User: My starting design is a nanobody against a bacterial type II toxin-antitoxin system RelE/ParE family toxin. How does it sit?

Target: MYKIKILSRAIDSITSIVDYIAKDNLFYANQVQDYIYKSIRLLEEYPFIGPELDKKYRSIVESKYKFKIVYRISGKTVFIVGIYREQKSWK

Starting nanobody: QVQLVESGGGLVQAGGSLRLSCAASGFTFDDWFMYWYRQAPGKEREWVAAISGRSTFIEYADSVKGRFTISRDNAKNTVYLQMNSLKPEDTAVYYCYVEIEEEYWGQGTQVTVSA

In silico complex, binder last:
Amino acid sequence: MYKIKILSRAIDSITSIVDYIAKDNLFYANQVQDYIYKSIRLLEEYPFIGPELDKKYRSIVESKYKFKIVYRISGKTVFIVGIYREQKSWK
Amino acid sequence: QVQLVESGGGLVQAGGSLRLSCAASGFTFDDWFMYWYRQAPGKEREWVAAISGRSTFIEYADSVKGRFTISRDNAKNTVYLQMNSLKPEDTAVYYCYVEIEEEYWGQGTQVTVSA
């Protein structure tokens, strides 16, 4: 099993997403947070499940809220480097 | 030794444009994501944009999407931030950033947008 290290900027991204949603709906914010962390935990067992994004990086899309989780693998550790929102519609 | 040196900041009127540059050295530049962050007076540092080593992944903070463009020139080891339609709210020190084994920050470049 791989170890997970969530870099501080990725924690900041999760916090910003959750805080933004929580202003209007705390329950929904907690659900989004739970699904993001659930997807990160899958990488403990399946670190190579995400397609290669660029040279050293991979990404997965969280299945319910469609957040993109960008990570890299170094040794037996998965580094979570960023969390990004997918565009859901044109504006 | 990793070095990041930002340039291109200055004073500009609202609606104007600036292009920031970050010259990078001391690492294999095209292997790594590069980032722009900014810090306004009295606020926490916030992420602005990210670009992957070969520019295949690019993302922006919602507050700048559609107005700012991140790019890189791997031959010159330089990352850029083209800032258009600038607002007073964009006033901040802008930082170039990379994480390899450790976090590396540039010294920052001041951008001031007057009404």

Advisor: The structures and binding effects described here are all computed, not measured. Numbering runs sequentially along each chain, without an antibody scheme.

The binder's Phe33 and Phe57 cover a hydrophobic patch around target Leu53 and Val70, while its Trp47, Phe57 and Glu59 meet target Tyr84. Around them, binder Asp31, Asp62 and Glu99 form salt bridges with target Lys55, Arg85 and Arg72, respectively. Binder Tyr35, Tyr37 and Tyr97 lie against target Arg9.

User: What does Y35H+F57Y do?

Advisor: It brings a large predicted loss. Binder Tyr35 in CDR1 originally touches target Arg9, and Phe57 in CDR2 nestles among target Leu53, Lys68, Val70 and Tyr84. An added hydroxyl may suit that greasy patch poorly, but the candidate has no reliable pose and neither swap is isolated.

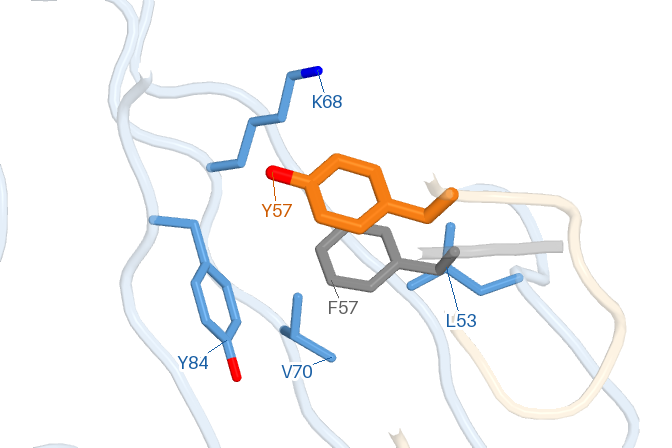
F57Y beside target Leu53, Lys68, Val70 and Tyr84, with the old side chain gray, the new one orange and target residues blue. In every panel, a dashed line is a polar contact in that particular model; the text goes by what most predictions agree on, which may be fewer bonds.

User: What about S52N in CDR2?

Advisor: This is a predicted gain, and it becomes the running best. Binder Asn52 hydrogen-bonds to target Asp54, as the serine does. Elsewhere, binder Glu59 gains a salt bridge with target Lys68, while binder Arg54 gives up a backbone hydrogen bond to target Asp54 and no longer crowds the target's like-charged Lys55. Better charge pairing may explain the gain.

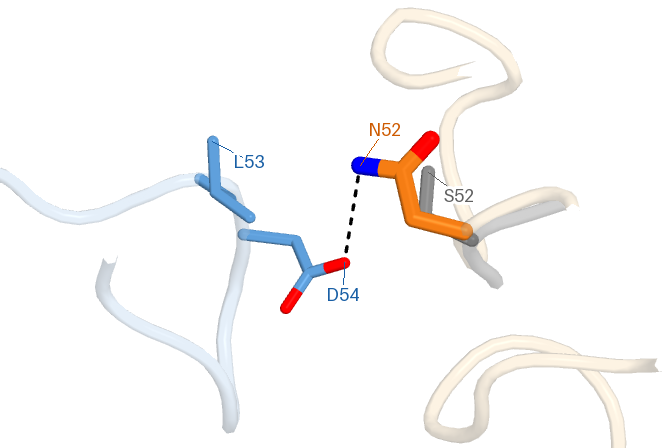
S52N with target Leu53 and Asp54.

User: And adding F33L in CDR1?

Advisor: The prediction is a loss. Binder Phe33 spans target Leu53, Tyr57 and Val70, whereas leucine keeps only Tyr57, adding a backbone hydrogen bond to it. In this setting, that bond apparently does not repay the reduced hydrophobic coverage.

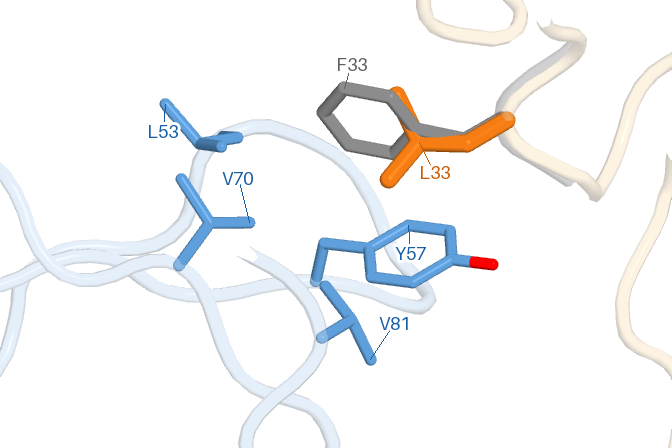
F33L among target Leu53, Tyr57, Val70 and Val81.

User: How does W32E+E99F+E103D fare?

Advisor: It comes out as a predicted loss. Binder Trp32 rests on target Lys56 and Arg72; glutamate instead pairs with Lys56 and hydrogen-bonds to target Tyr57. In CDR3, Phe99 still touches target Leu7 and Arg72 but forfeits the salt bridge, and Asp103 loses a faint contact with target Ser8. Weaker engagement of Arg72 is a plausible cause.

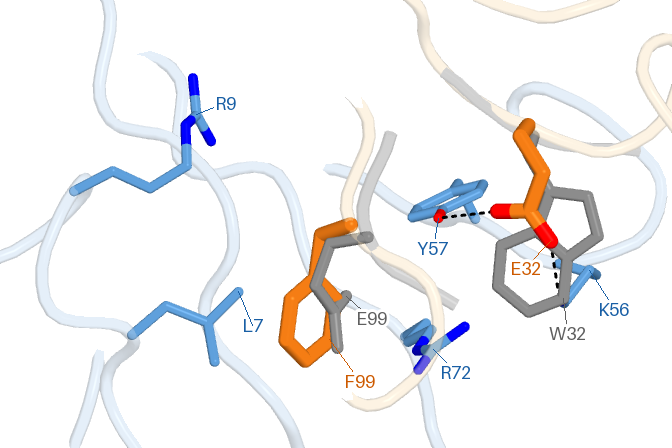
E99F and W32E with target Leu7, Lys56, Tyr57 and Arg72.

User: What happens with W32Y+Y35R+E102D?

Advisor: A gain is predicted, so all three swaps join S52N in the running best. Binder Tyr32 keeps target Lys56 but releases Arg72. Binder Arg35 exchanges the tyrosine's contacts with target Arg9 for a hydrogen bond to the backbone of target Val81. Arg9 now meets binder Tyr37 and forms a salt bridge with binder Glu103, and binder Ala50 reaches target Tyr84. Binder position 102 makes no lasting contact either way. The rearrangement around Arg9 may help, though no single swap can take the credit.

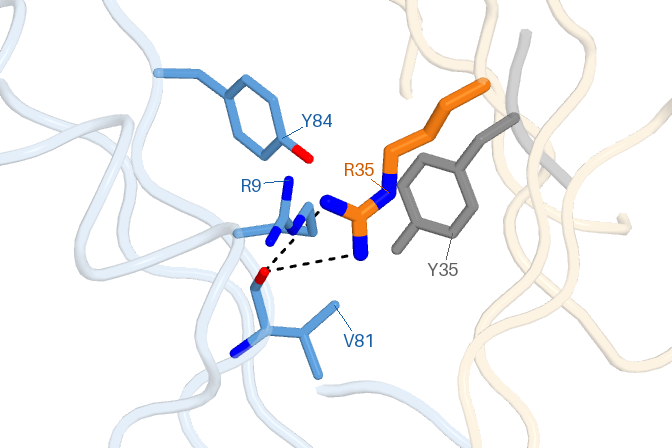
Y35R near target Arg9, Val81 and Tyr84.

User: What about D31W+E59R+E99Y?

Advisor: The predicted loss is large. These swaps remove the binder's salt bridges to target Lys55, Lys68 and Arg72, one from each CDR, and no dependable pose emerges. Stripping acids from a basic surface, and offering Lys68 an arginine, probably spoils the charge match.

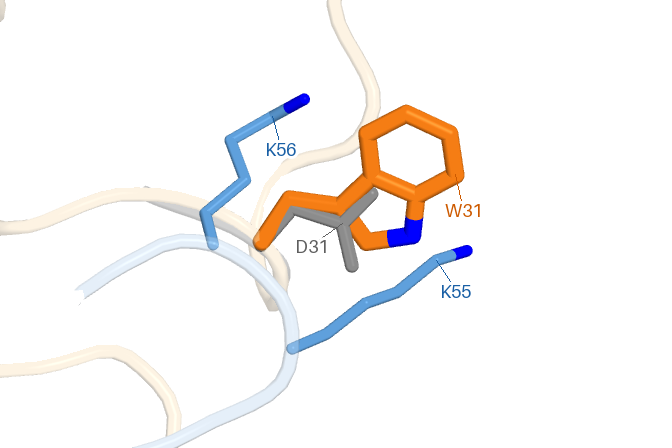
D31W laid onto the earlier design's pose, beside target Lys55 and Lys56.

User: And D31T+T56K+Y97F?

Advisor: This candidate shows a large predicted loss. In the running best, binder Asp31 pairs with target Lys55, Thr56 grazes target Leu53, and Tyr97 leans on target Arg9. Losing an acid while adding a lysine could be unfavorable here, but the new placement is too uncertain to tell.

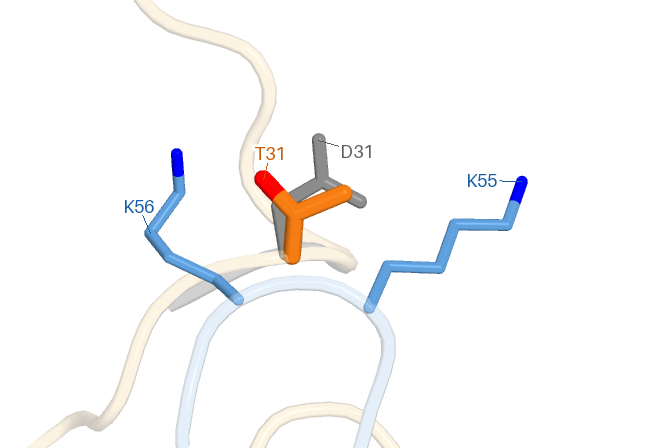
D31T with target Lys55 and Lys56.

User: How does R35F+A50E compare?

Advisor: It gives a large predicted loss. Binder Phe35 touches target Val81 but cannot make arginine's hydrogen bond to its backbone. Binder Glu50 adds a hydrogen bond to target Tyr84 and a salt bridge to target Arg9, which loses binder Tyr97 and Glu103. Despite further new contacts elsewhere, the exchange may displace better interactions or bury a charge at a cost.

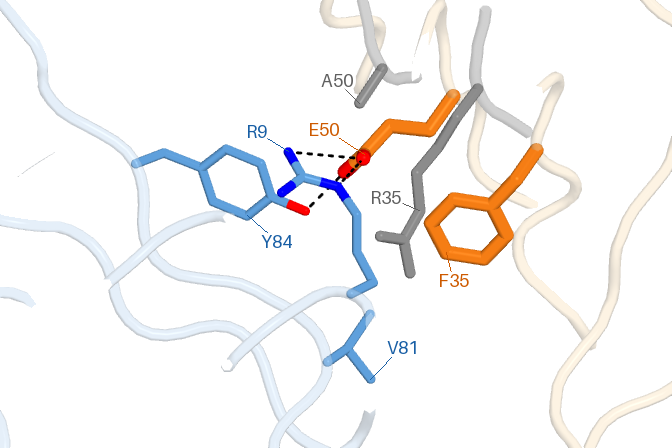
R35F and A50E among target Arg9, Val81 and Tyr84.

User: What does N52Q do?

Advisor: A large loss is predicted. Binder Asn52 hydrogen-bonds to target Asp54, while the glutamine candidate cannot be placed reliably. Since serine and asparagine both make that bond, the extra methylene probably carries the amide too far.

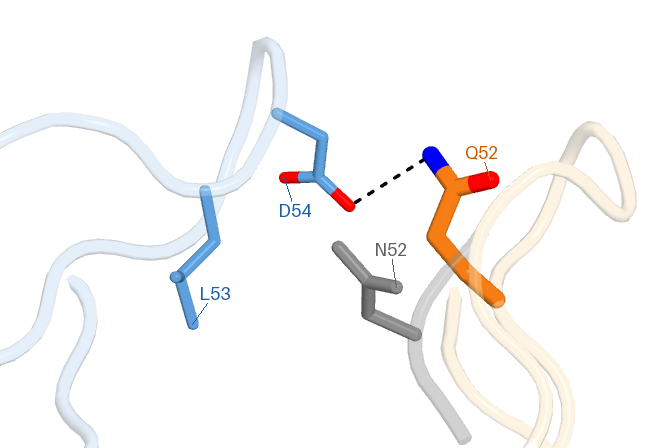
N52Q beside target Leu53 and Asp54.

User: What about F33L+I100E?

Advisor: The pair yields a predicted gain, and both swaps enter the running best. Binder Leu33 again gives up target Leu53 and Val70, keeping Tyr57 and making a backbone hydrogen bond to it. In CDR3, Ile100 only brushes target Arg72, and Glu100 has no stable partner. Binder Asp31 also eases away from target Lys56.

The contacts do not explain the gain. F33L alone is a predicted loss on an earlier background, so the added negative charge or the intervening swaps may matter.

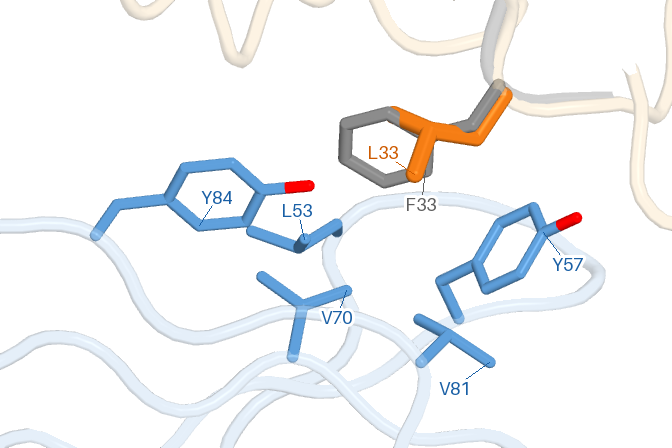
F33L with target Leu53, Tyr57, Val70, Val81 and Tyr84.

User: And Y32F+E103Q?

Advisor: That is a large predicted loss, without a trustworthy pose. Binder Tyr32, which rests on target Lys56, loses its hydroxyl, and binder Glu103 loses the charge that pairs it with target Arg9. Either could contribute.

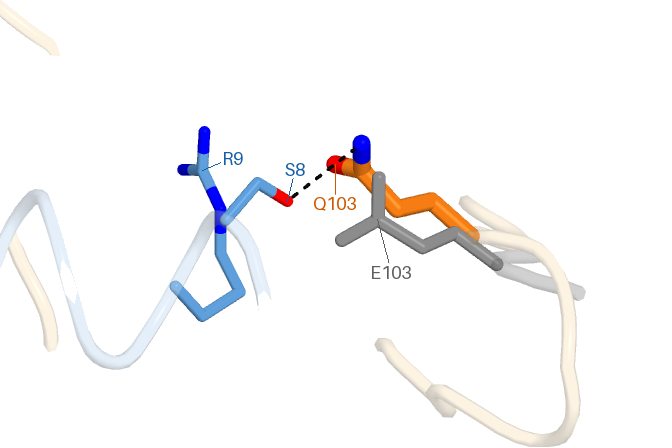
E103Q near target Ser8 and Arg9.

User: How does L33F+R54D+E99D do?

Advisor: It suffers a large predicted loss. Binder Phe33 recovers target Leu53 and Val70, and Asp99 preserves the contacts with target Leu7 and Arg72. However, replacing binder Arg54 puts an acid next to the target's own Asp54. That repulsion is the likeliest culprit, although it is not tested separately.

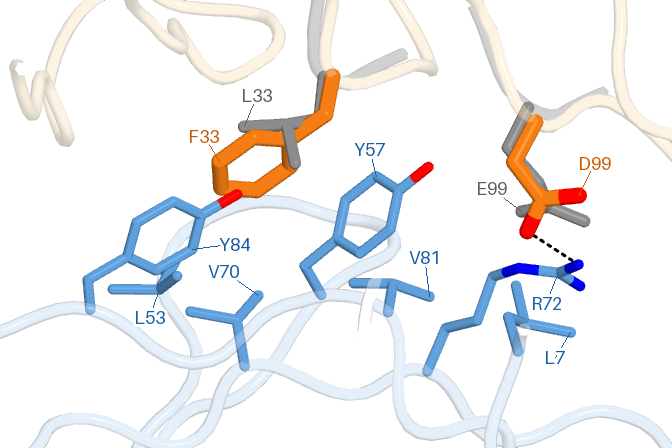
L33F and E99D with target Leu7, Leu53, Tyr57, Val70 and Arg72.

User: What does E103Q do alone?

Advisor: By itself it produces a large predicted loss. Binder Glu103 lies against target Arg9 in a salt bridge, whereas glutamine hydrogen-bonds to target Ser8 instead. The two side chains are similar in size, which points to the charge as the important feature.

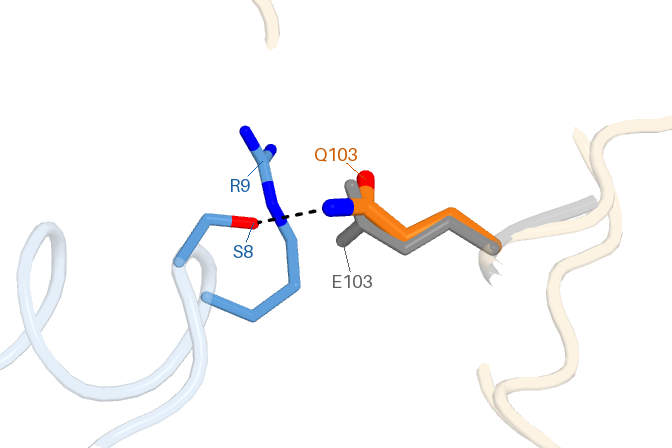
E103Q with target Ser8 and Arg9.

User: And E59D in CDR2?

Advisor: The result is a large predicted loss. Binder Asp59 still touches target Tyr84 and gains a hydrogen bond to the backbone of target Arg85, but the salt bridge to target Lys68 disappears. Aspartate has the same charge yet seems too short to reach.

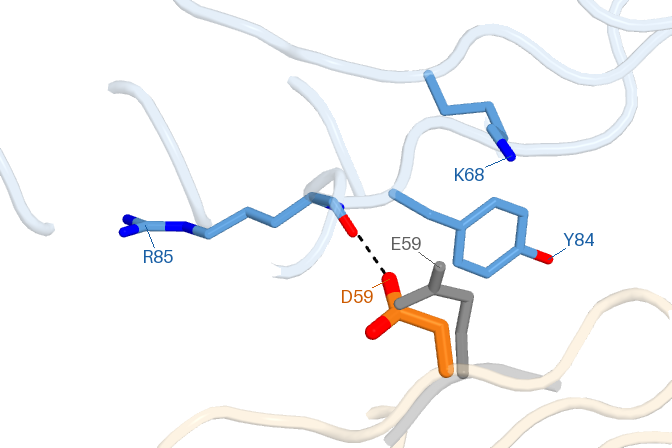
E59D among target Lys68, Tyr84 and Arg85.

User: What happens with L33H+Y97I?

Advisor: Predicted binding takes a large loss. Binder Leu33 sits against target Tyr57, and Tyr97 against target Arg9; their replacements have no clear placement. Histidine may be too polar there, and branched isoleucine lacks a flat face for the arginine.

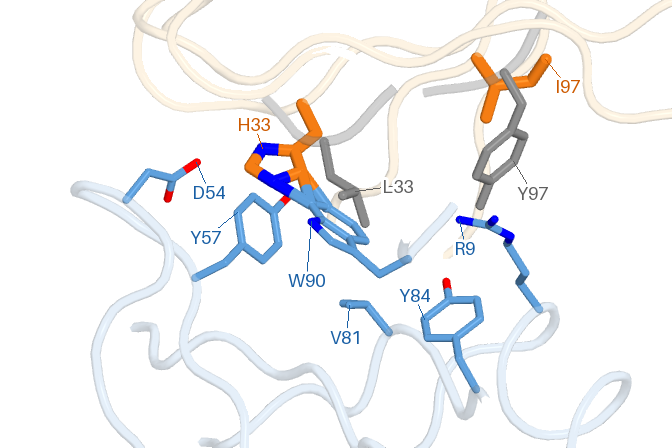
L33H and Y97I with target Arg9, Asp54, Tyr57, Val81 and Tyr84.

User: What about F57A?

Advisor: This single swap causes a large predicted loss. Alanine removes the binder ring that contacts target Leu53, Lys68, Val70 and Tyr84, and no convincing pose remains. That suggests Phe57 is a hydrophobic anchor.

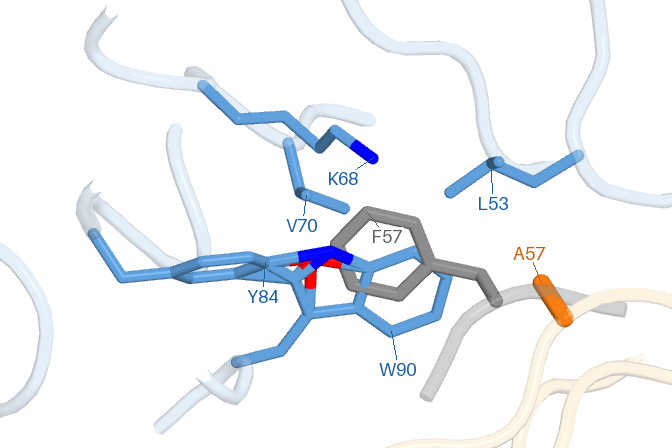
F57A among target Leu53, Lys68, Val70 and Tyr84.

User: And D31V+F57R+Y97F?

Advisor: A large predicted loss follows, with the pose unresolved. Binder Asp31 now only skims target Lys55, Lys56 and Tyr57, and Y97F removes a hydroxyl from the ring beside target Arg9. F57R puts a positive charge where the binder meets the hydrophobic patch and target Lys68, making it the main suspect, though an unproven one.

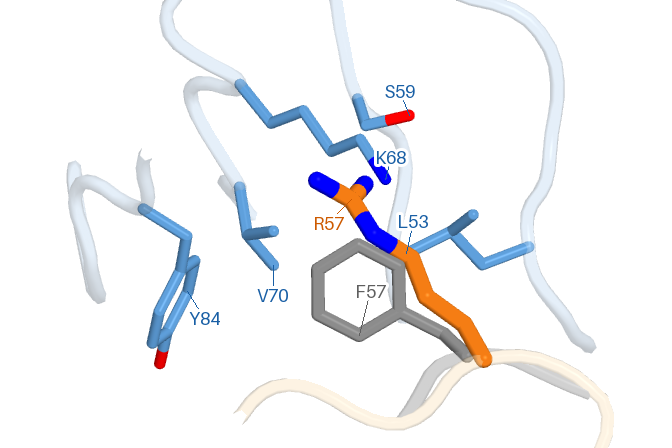
F57R laid onto the earlier design's pose, with target Leu53, Lys68, Val70 and Tyr84.

User: Which design is best overall?

Advisor: The one carrying W32Y+F33L+Y35R+S52N+I100E+E102D, a large predicted gain over the start with a confidently modelled interface.

Its sequence: QVQLVESGGGLVQAGGSLRLSCAASGFTFDDYLMRWYRQAPGKEREWVAAINGRSTFIEYADSVKGRFTISRDNAKNTVYLQMNSLKPEDTAVYYCYVEEEDEYWGQGTQVTVSA

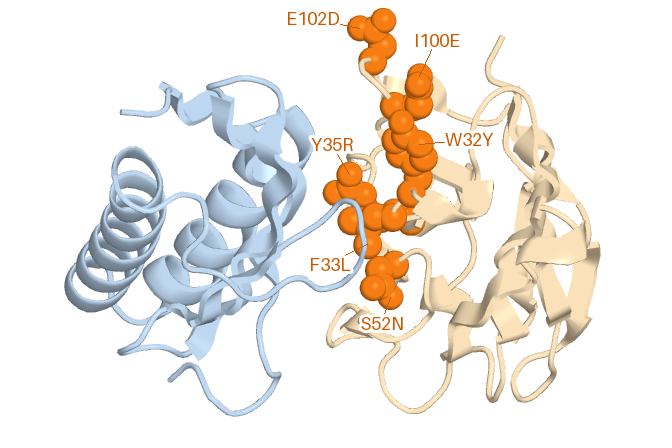
The final complex, with the target pale blue, the binder pale orange and side chains that differ from the start as orange spheres.

User: What does this target want from a binder?

Advisor: The predictions favor a hydrophobic center bordered by well-placed acids. Binder Phe57 covers the patch formed by target Leu53, Val70 and Tyr84. Binder Glu59 and Glu103 pair with target Lys68 and Arg9, with single swaps arguing for length at 59 and charge at 103. Binder Asp62 and Glu99 add bridges to target Arg85 and Arg72, though their individual worth is untested.

A short hydrogen-bonding side chain, preferably asparagine, suits binder position 52 opposite target Asp54. Binder Tyr32, Leu33 and Arg35 are favored only as parts of combinations, and binder Tyr37, Tyr97 and Trp105 give target Arg9 aromatic neighbors.

The predictions advise against trimming Phe57 to alanine, lengthening Asn52, shortening Glu59 or neutralizing Glu103. More tentatively, they disfavor acids at binder positions 50 and 54: even on this basic surface, where a negative charge sits appears to matter.